# A nanobody on the strands of archease

A tryptophan, with its broad aromatic ring, was the landmark of this site on the target, the protein archease. It sat among strands that also presented charged side chains and backbone groups available for hydrogen bonding. Our binder was a nanobody of 118 residues.

The target sequence: MYYLDHTADVQLHSWGDTLEEAFEQIVMAMFGYMTDIETVQPSTTIEVEAEGHDMLSLLYNFMDEWLYQFSAEMFFIPREMKVIHMDRVNYKIRSIGWGEQFDLDKHPQGTEVKAITYSAMQIHEDEKPQIFVIIDI

The starting nanobody: QVQLQESGGGLVQPGGSLRLSCIASGRTDGLSSMGWFRQVPGKERTFVSGIIVLLDKTYYVNSVKGRFTISRDRAKNTVYLQMNSLKPEDTAVYYCAAQRYSNSQRYWGQGTQVTVSS

The predicted pose of the binder on its target:
Amino acid sequence: MYYLDHTADVQLHSWGDTLEEAFEQIVMAMFGYMTDIETVQPSTTIEVEAEGHDMLSLLYNFMDEWLYQFSAEMFFIPREMKVIHMDRVNYKIRSIGWGEQFDLDKHPQGTEVKAITYSAMQIHEDEKPQIFVIIDI
Amino acid sequence: QVQLQESGGGLVQPGGSLRLSCIASGRTDGLSSMGWFRQVPGKERTFVSGIIVLLDKTYYVNSVKGRFTISRDRAKNTVYLQMNSLKPEDTAVYYCAAQRYSNSQRYWGQGTQVTVSS
Repeated sequence: MYYLDHTADVQLHSWGDTLEEAFEQIVMAMFGYMTDIETVQPSTTIEVEAEGHDMLSLLYNFMDEWLYQFSAEMFFIPREMKVIHMDRVNYKIRSIGWGEQFDLDKHPQGTEVKAITYSAMQIHEDEKPQIFVIIDI
Repeated sequence: QVQLQESGGGLVQPGGSLRLSCIASGRTDGLSSMGWFRQVPGKERTFVSGIIVLLDKTYYVNSVKGRFTISRDRAKNTVYLQMNSLKPEDTAVYYCAAQRYSNSQRYWGQGTQVTVSS
């Protein structure tokens, strides 16, 4: 008996010198699961915004909006990302991505990310900002 | 809104070098990136090298890594592409490009021909 299809989970882990960097890197880790980021050229730029009602929902919506740019909008893969504004009082974030449209002739196909989950989602802001997120594949 | 002017193209033998320059003028605030694309007749423009201004990071397509170096002079609003160890496959029209992040507007120079032949 062979597997026909199944959903699996992967835990992503990011960190940085700032929480903004940890947010940048959790999104980049998600895209790194879908393709080889080193094959992506920063030939175009997009701006992505998100908001939430607390820091966990802000993180969820930020990752989900980036995933949307790949899955349904322009098939965008970022090579680099920068959070240019994080409002931790009103839970808003603005970011810039430099990258290009996904192209199977250029970018190796990894695993499709189907969803961001709240399962075991963690944001650590103390001495070393860190984030853990489980994604469905 | 932003004007880009290239210079430095020409004819060179394989193994030779050229240095391209691109001067940006006009409303240069808010540019997210500057860089170089190239175009061979009958094909679309393709990315060669770029600088992400906010990050001060440089990028290269694999075929030019180790041979080309992009740099910029912030005081002169100028980006350079030093092209070493040139190959016939590098023959193309080279375009300077810049892009804003706020409206994704991309600006192009007029292009400069680089021809590598023996």

Every structure and outcome you will meet here was computed, and none was measured in an experiment. Residues are numbered sequentially along each chain, not by an antibody scheme.

In the starting model, the binder's CDR2 loop gathered around that tryptophan, the target's Trp98, and its neighbor Glu80. CDR3 ran along the target's Ser43 to Thr45, while the framework covered the target's Gln41 to Ser43. A script chose the edits, and each variant was built on, and compared with, the best design so far.

## The loops against the strands

We began with isoleucine 52 to arginine, leucine 55 to valine and tyrosine 59 to glutamine. This variant was predicted to bind far more loosely, and was set aside. The binder's Ile52 and Leu55 had rested against the target's Glu80 and Trp98, and its Tyr59 had hydrogen-bonded to Glu80. The variant had no reliable pose. Disturbing so much of one patch may have been the problem, but no single edit could be blamed.

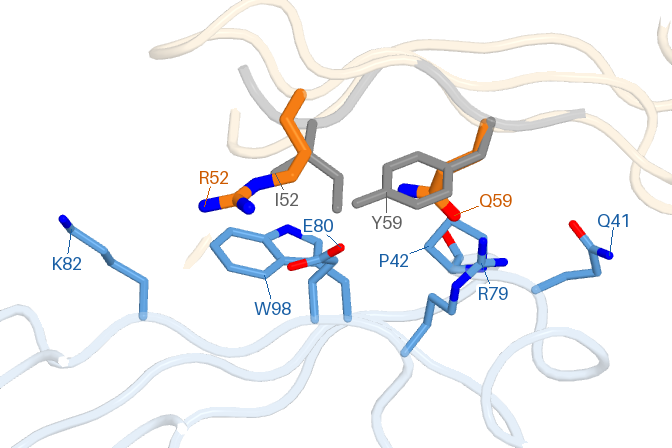
Tyrosine 59 to glutamine and isoleucine 52 to arginine, laid onto the earlier pose near the target's Pro42, Glu80 and Trp98, with old side chains gray, new ones orange and target residues blue. These views use one predicted model apiece and draw its polar contacts as dashes; the text goes by what most predictions agree on, which may be fewer bonds.

Next came serine 33 to phenylalanine, glutamine 99 to threonine and serine 104 to histidine. Their predicted effect was favorable, and all three were carried forward. The binder's Thr99 gave up the glutamine's hydrogen bonds to the target's Thr44 and Thr45, and Phe33 only grazed the target. His104, however, lay against the target's Thr45, Glu47 and Ile96 and hydrogen-bonded to Glu47. The credit belonged to the set.

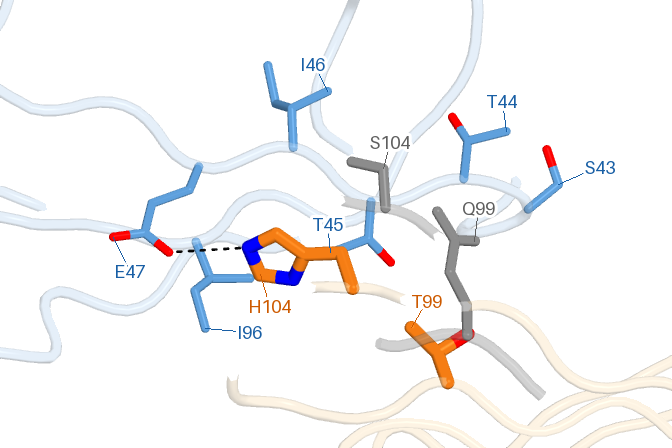
Serine 104 to histidine and glutamine 99 to threonine, beside the target's Ser43 to Glu47 and Ile96.

## Beside the target's Trp98

With isoleucine 52 to valine alone, predicted binding dropped sharply, so the isoleucine stayed. It had been nestling against the target's Pro42, Glu80 and Trp98. Valine is just one carbon smaller, yet the model could no longer place the binder with confidence, which suggested a very close fit.

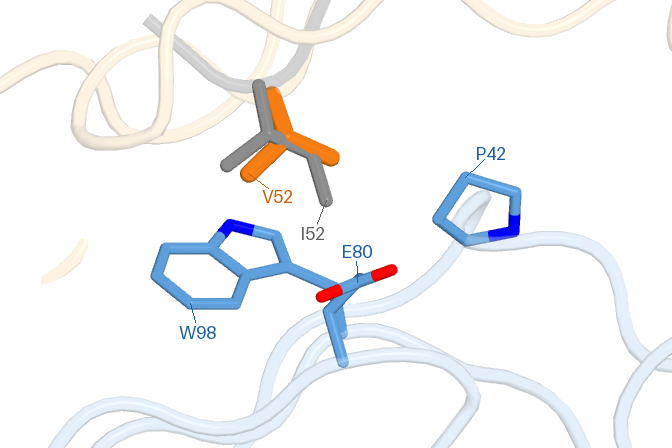
Isoleucine 52 to valine, with the target's Pro42, Glu80 and Trp98.

Then we had serine 32 to valine, phenylalanine 33 to tryptophan and isoleucine 52 to valine. This variant was expected to bind much more weakly and was dropped. The binder's Ser32 and Phe33 had only brushed the target's Trp98, and no dependable pose emerged for their replacements. Since Val52 alone had been so costly, we learned only that the other edits did not rescue it.

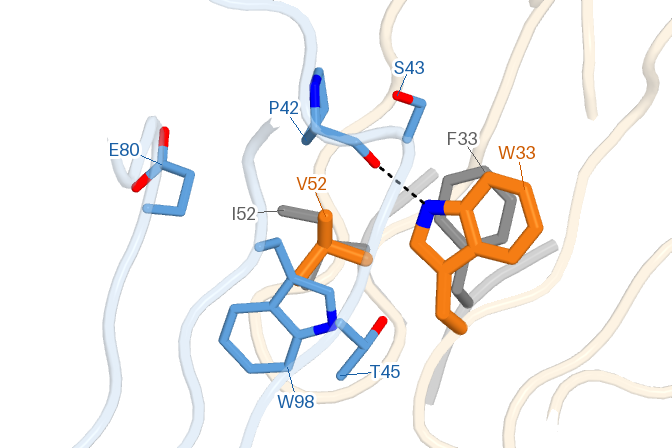
Isoleucine 52 to valine and phenylalanine 33 to tryptophan, near the target's Pro42, Thr45, Glu80 and Trp98.

What about isoleucine 52 to phenylalanine? The computed effect was strongly unfavorable, and the edit was discarded. Again the pose was uncertain. With both a smaller and a larger hydrophobic side chain faring badly, the space between the target's Pro42, Glu80 and Trp98 seemed to select for shape as well as hydrophobicity.

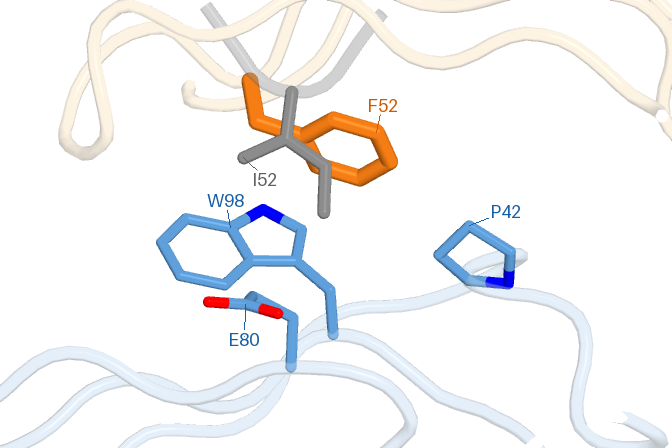
Isoleucine 52 to phenylalanine, with the target's Pro42, Glu80 and Trp98.

## CDR3 and the target's Glu47

With asparagine 103 to proline, in CDR3, modelled binding rose, and the proline was kept. The asparagine had made no lasting contact, and the proline only skimmed the target's Glu47, so look at the rest of the binder. Ser102 gained a hydrogen bond from its backbone to Glu47, Thr99 settled against the target's Thr45, and Phe33 against its Trp98. Meanwhile His104 lost its side-chain bond to Glu47 and its contact with the target's Ile96. Proline restricts the backbone, and it probably held the loop in a useful shape.

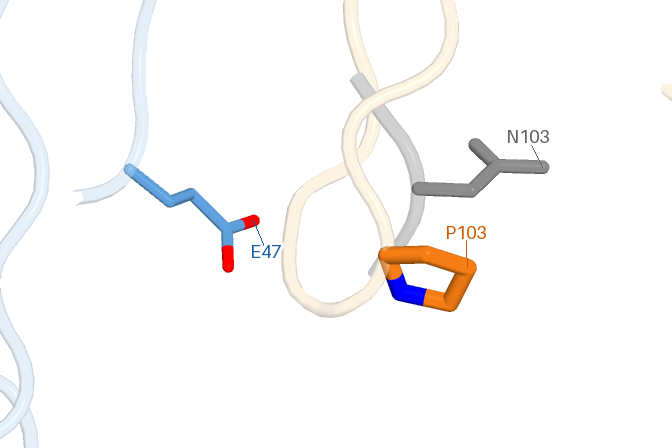
Asparagine 103 to proline, beside the target's Glu47.

The next variant combined threonine 99 to arginine, tyrosine 101 to methionine and serine 102 to tyrosine. It was predicted to hold the target far more loosely and went no further. The binder's Thr99 had leaned on the target's Thr45, Tyr101 had covered its Ile84 and Ile96, and Ser102 had hydrogen-bonded to its Glu47 and Arg94. Two small residues became bulky, so crowding was plausible, but there was no trustworthy pose to check.

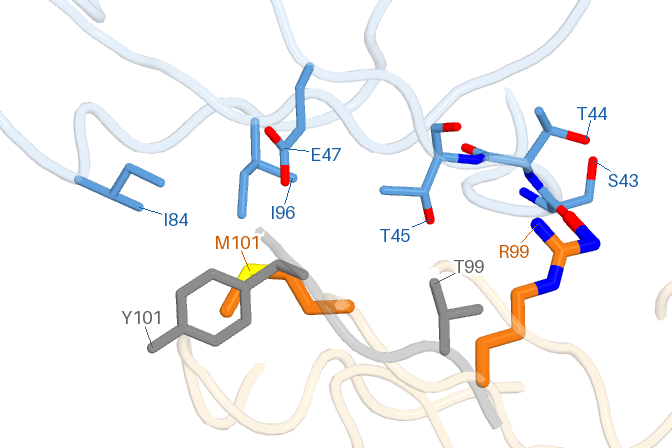
Tyrosine 101 to methionine and threonine 99 to arginine, near the target's Thr45, Glu47, Ile84 and Ile96.

For serine 32 to threonine, lysine 57 to aspartate and tyrosine 101 to glutamate, the predicted effect was heavily unfavorable, and none was retained. The binder's Ser32 had touched the target's Trp98, and Lys57 had formed a salt bridge with its Glu80. Aspartate would face that glutamate with a like charge, while Glu101 would bring charge to the target's hydrophobic Ile84 and Ile96. Either could have hurt, though the pose was too uncertain to say.

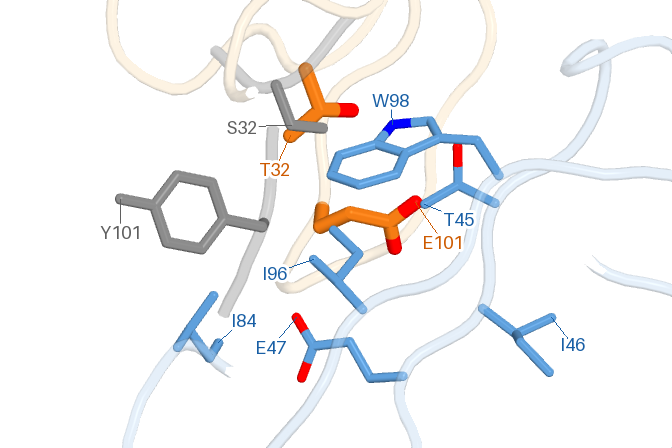
Tyrosine 101 to glutamate and serine 32 to threonine, near the target's Thr45, Ile84, Ile96 and Trp98.

With histidine 104 to serine, the original residue, computed binding rose, and this became the best design so far. The histidine had contacted the target's Thr45, but hydrogen-bonded to its Glu47 only through the binder's backbone. Serine let go of Thr45 and bonded to Glu47 through both backbone and side chain. The binder's Leu54 also reached the target's Lys82. Notice that histidine had arrived in a favorable group, before Pro103; in the reshaped loop, a small hydroxyl apparently fitted better.

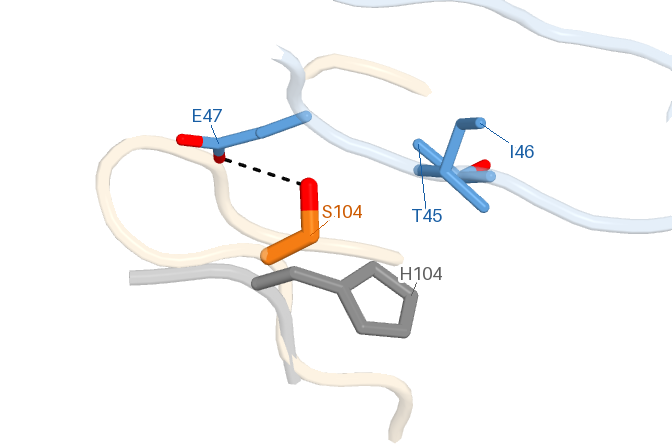
Histidine 104 to serine, beside the target's Thr45, Ile46 and Glu47.

Proline 103 to glycine gave a variant expected to bind far less tightly, so the proline remained. Neither residue did more than graze the target. But the binder's Phe33 shifted from the target's Trp98 to its Pro42 and Ser43, and framework Phe47 lost hold of those same two residues. This fitted the idea that the position worked through loop shape, since glycine is especially flexible.

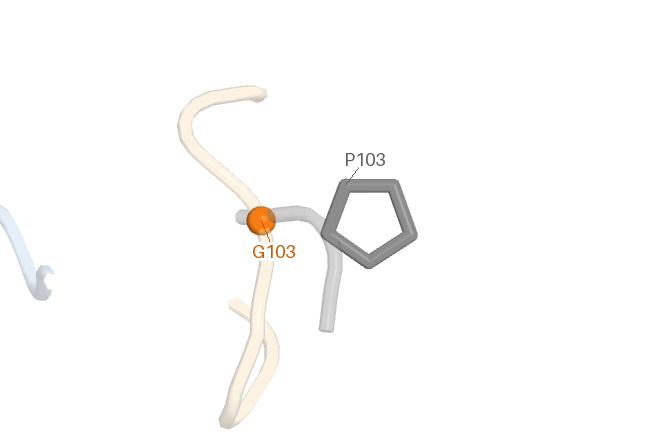
Proline 103 to glycine, with the old binder laid onto the new pose and no target residue close enough to draw.

## Around the target's Trp98, Ser43 and Arg94

The modelled effect of isoleucine 52 to threonine was severely unfavorable, and isoleucine stayed. Threonine still touched the target's Pro42 and Trp98 but no longer its Glu80. The binder's Phe33, Leu54 and Thr99 also lost contacts, which new hydrogen bonds from Ser32 did not make up for. As with valine, a shorter side chain probably left the space underfilled.

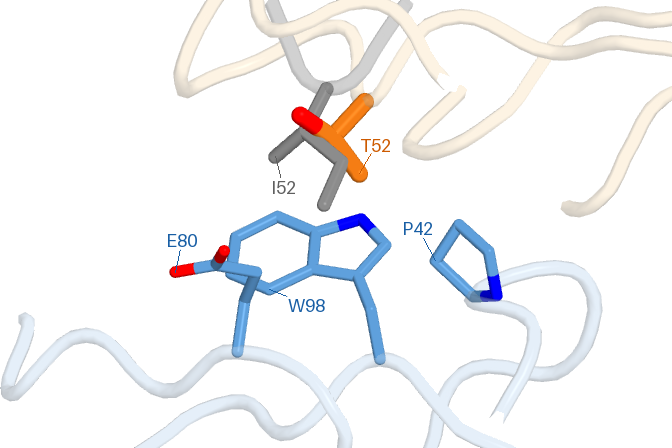
Isoleucine 52 to threonine, with the target's Pro42, Glu80 and Trp98.

With arginine 106 to leucine, predicted binding dropped, and the edit was left behind. The arginine had hydrogen-bonded to the backbone of the target's Ser43. Leucine's side chain cannot do that, and it found no stable contact in exchange.

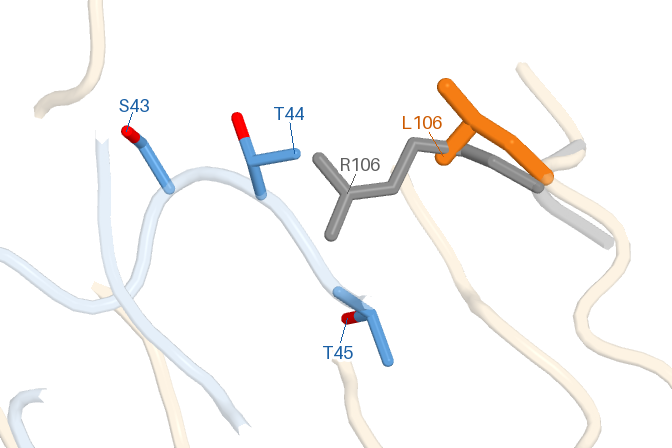
Arginine 106 to leucine, beside the target's Ser43, Thr44 and Thr45.

Then came serine 32 to arginine, isoleucine 52 to threonine and leucine 54 to alanine. This variant was computed to bind much more loosely and was not kept. All three original residues had touched the target's Trp98, and no convincing pose remained. Thr52 had already been damaging alone, so the other edits could not be judged.

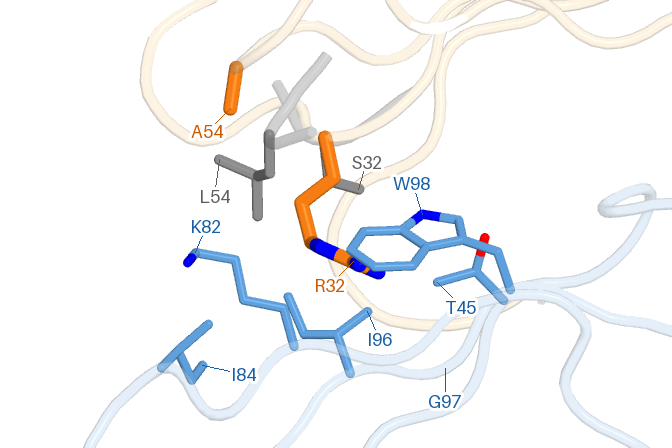
Serine 32 to arginine and leucine 54 to alanine, laid onto the earlier pose near the target's Thr45, Lys82 and Trp98.

For arginine 100 to leucine, proline 103 to glycine and arginine 106 to glutamine, the expected effect was unfavorable, and the best design so far stood. The binder's Gln106 preserved the bond to the target's Ser43 backbone, and Leu100 made glancing contact with its Thr45. As with Gly103 alone, the binder's Phe33 left the target's Trp98. The penalty was milder this time, for reasons the contacts did not settle.

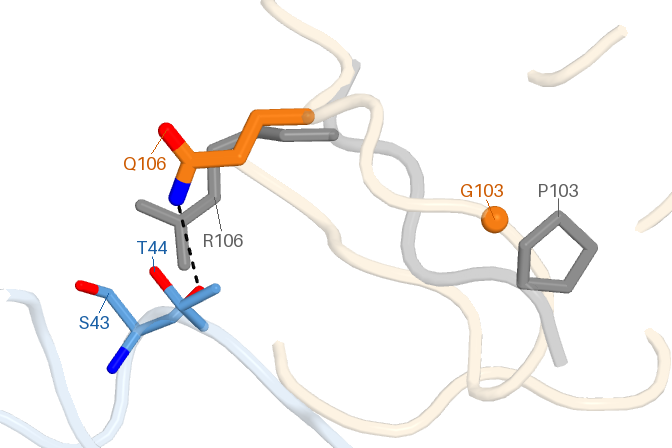
Arginine 106 to glutamine and proline 103 to glycine, with the old binder laid onto the new pose near the target's Ser43 and Thr44.

With serine 102 to asparagine, predicted binding stayed about level, and serine was retained. Both residues bonded to the target's Glu47 through their backbone and to its Arg94 through their side chain, so either small polar residue seemed adequate.

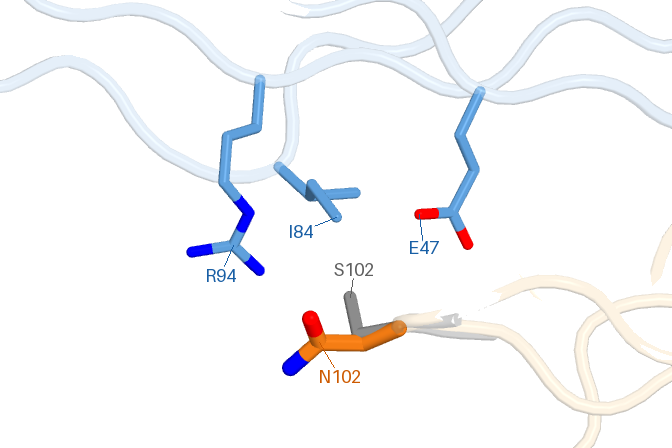
Serine 102 to asparagine, with the target's Glu47, Ile84 and Arg94.

## The interface as a whole

The best design overall carried serine 33 to phenylalanine, glutamine 99 to threonine and asparagine 103 to proline. It was predicted to bind far better than the start, with a confidently modelled interface.

Its sequence: QVQLQESGGGLVQPGGSLRLSCIASGRTDGLSFMGWFRQVPGKERTFVSGIIVLLDKTYYVNSVKGRFTISRDRAKNTVYLQMNSLKPEDTAVYYCAATRYSPSQRYWGQGTQVTVSS

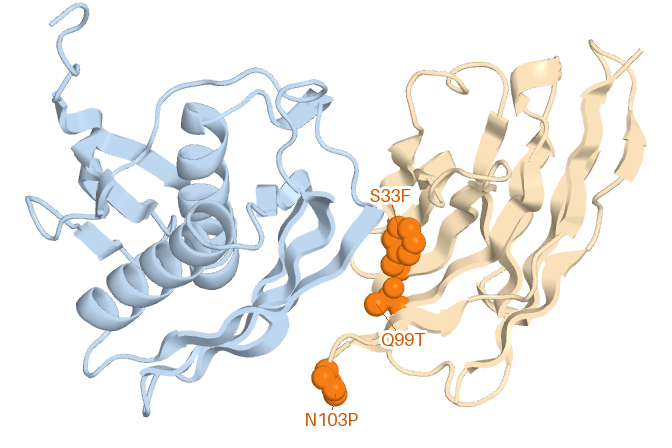
The whole final complex, with the target pale blue, the binder pale orange and the side chains that differ from the start as orange spheres.

So what did this target want? The predictions favored a snug, largely hydrophobic cluster around its Trp98, built from the binder's Ile52, Phe33, Leu54 and Leu55. The preferred design also met the target's Glu80 with Lys57 and Tyr59, covered its Ile84 and Ile96 with Tyr101, and laid framework phenylalanines over its Gln41 to Ser43, although those roles were never tested singly.

In CDR3, the predictions favored proline at 103, small polar residues at 102 and 104 for the target's Glu47 and Arg94, and a hydrogen-bond donor at 106 for its Ser43 backbone. They argued against glycine at 103, leucine at 106 and, above all, any of the replacements tried for Ile52, whether smaller, larger or more polar.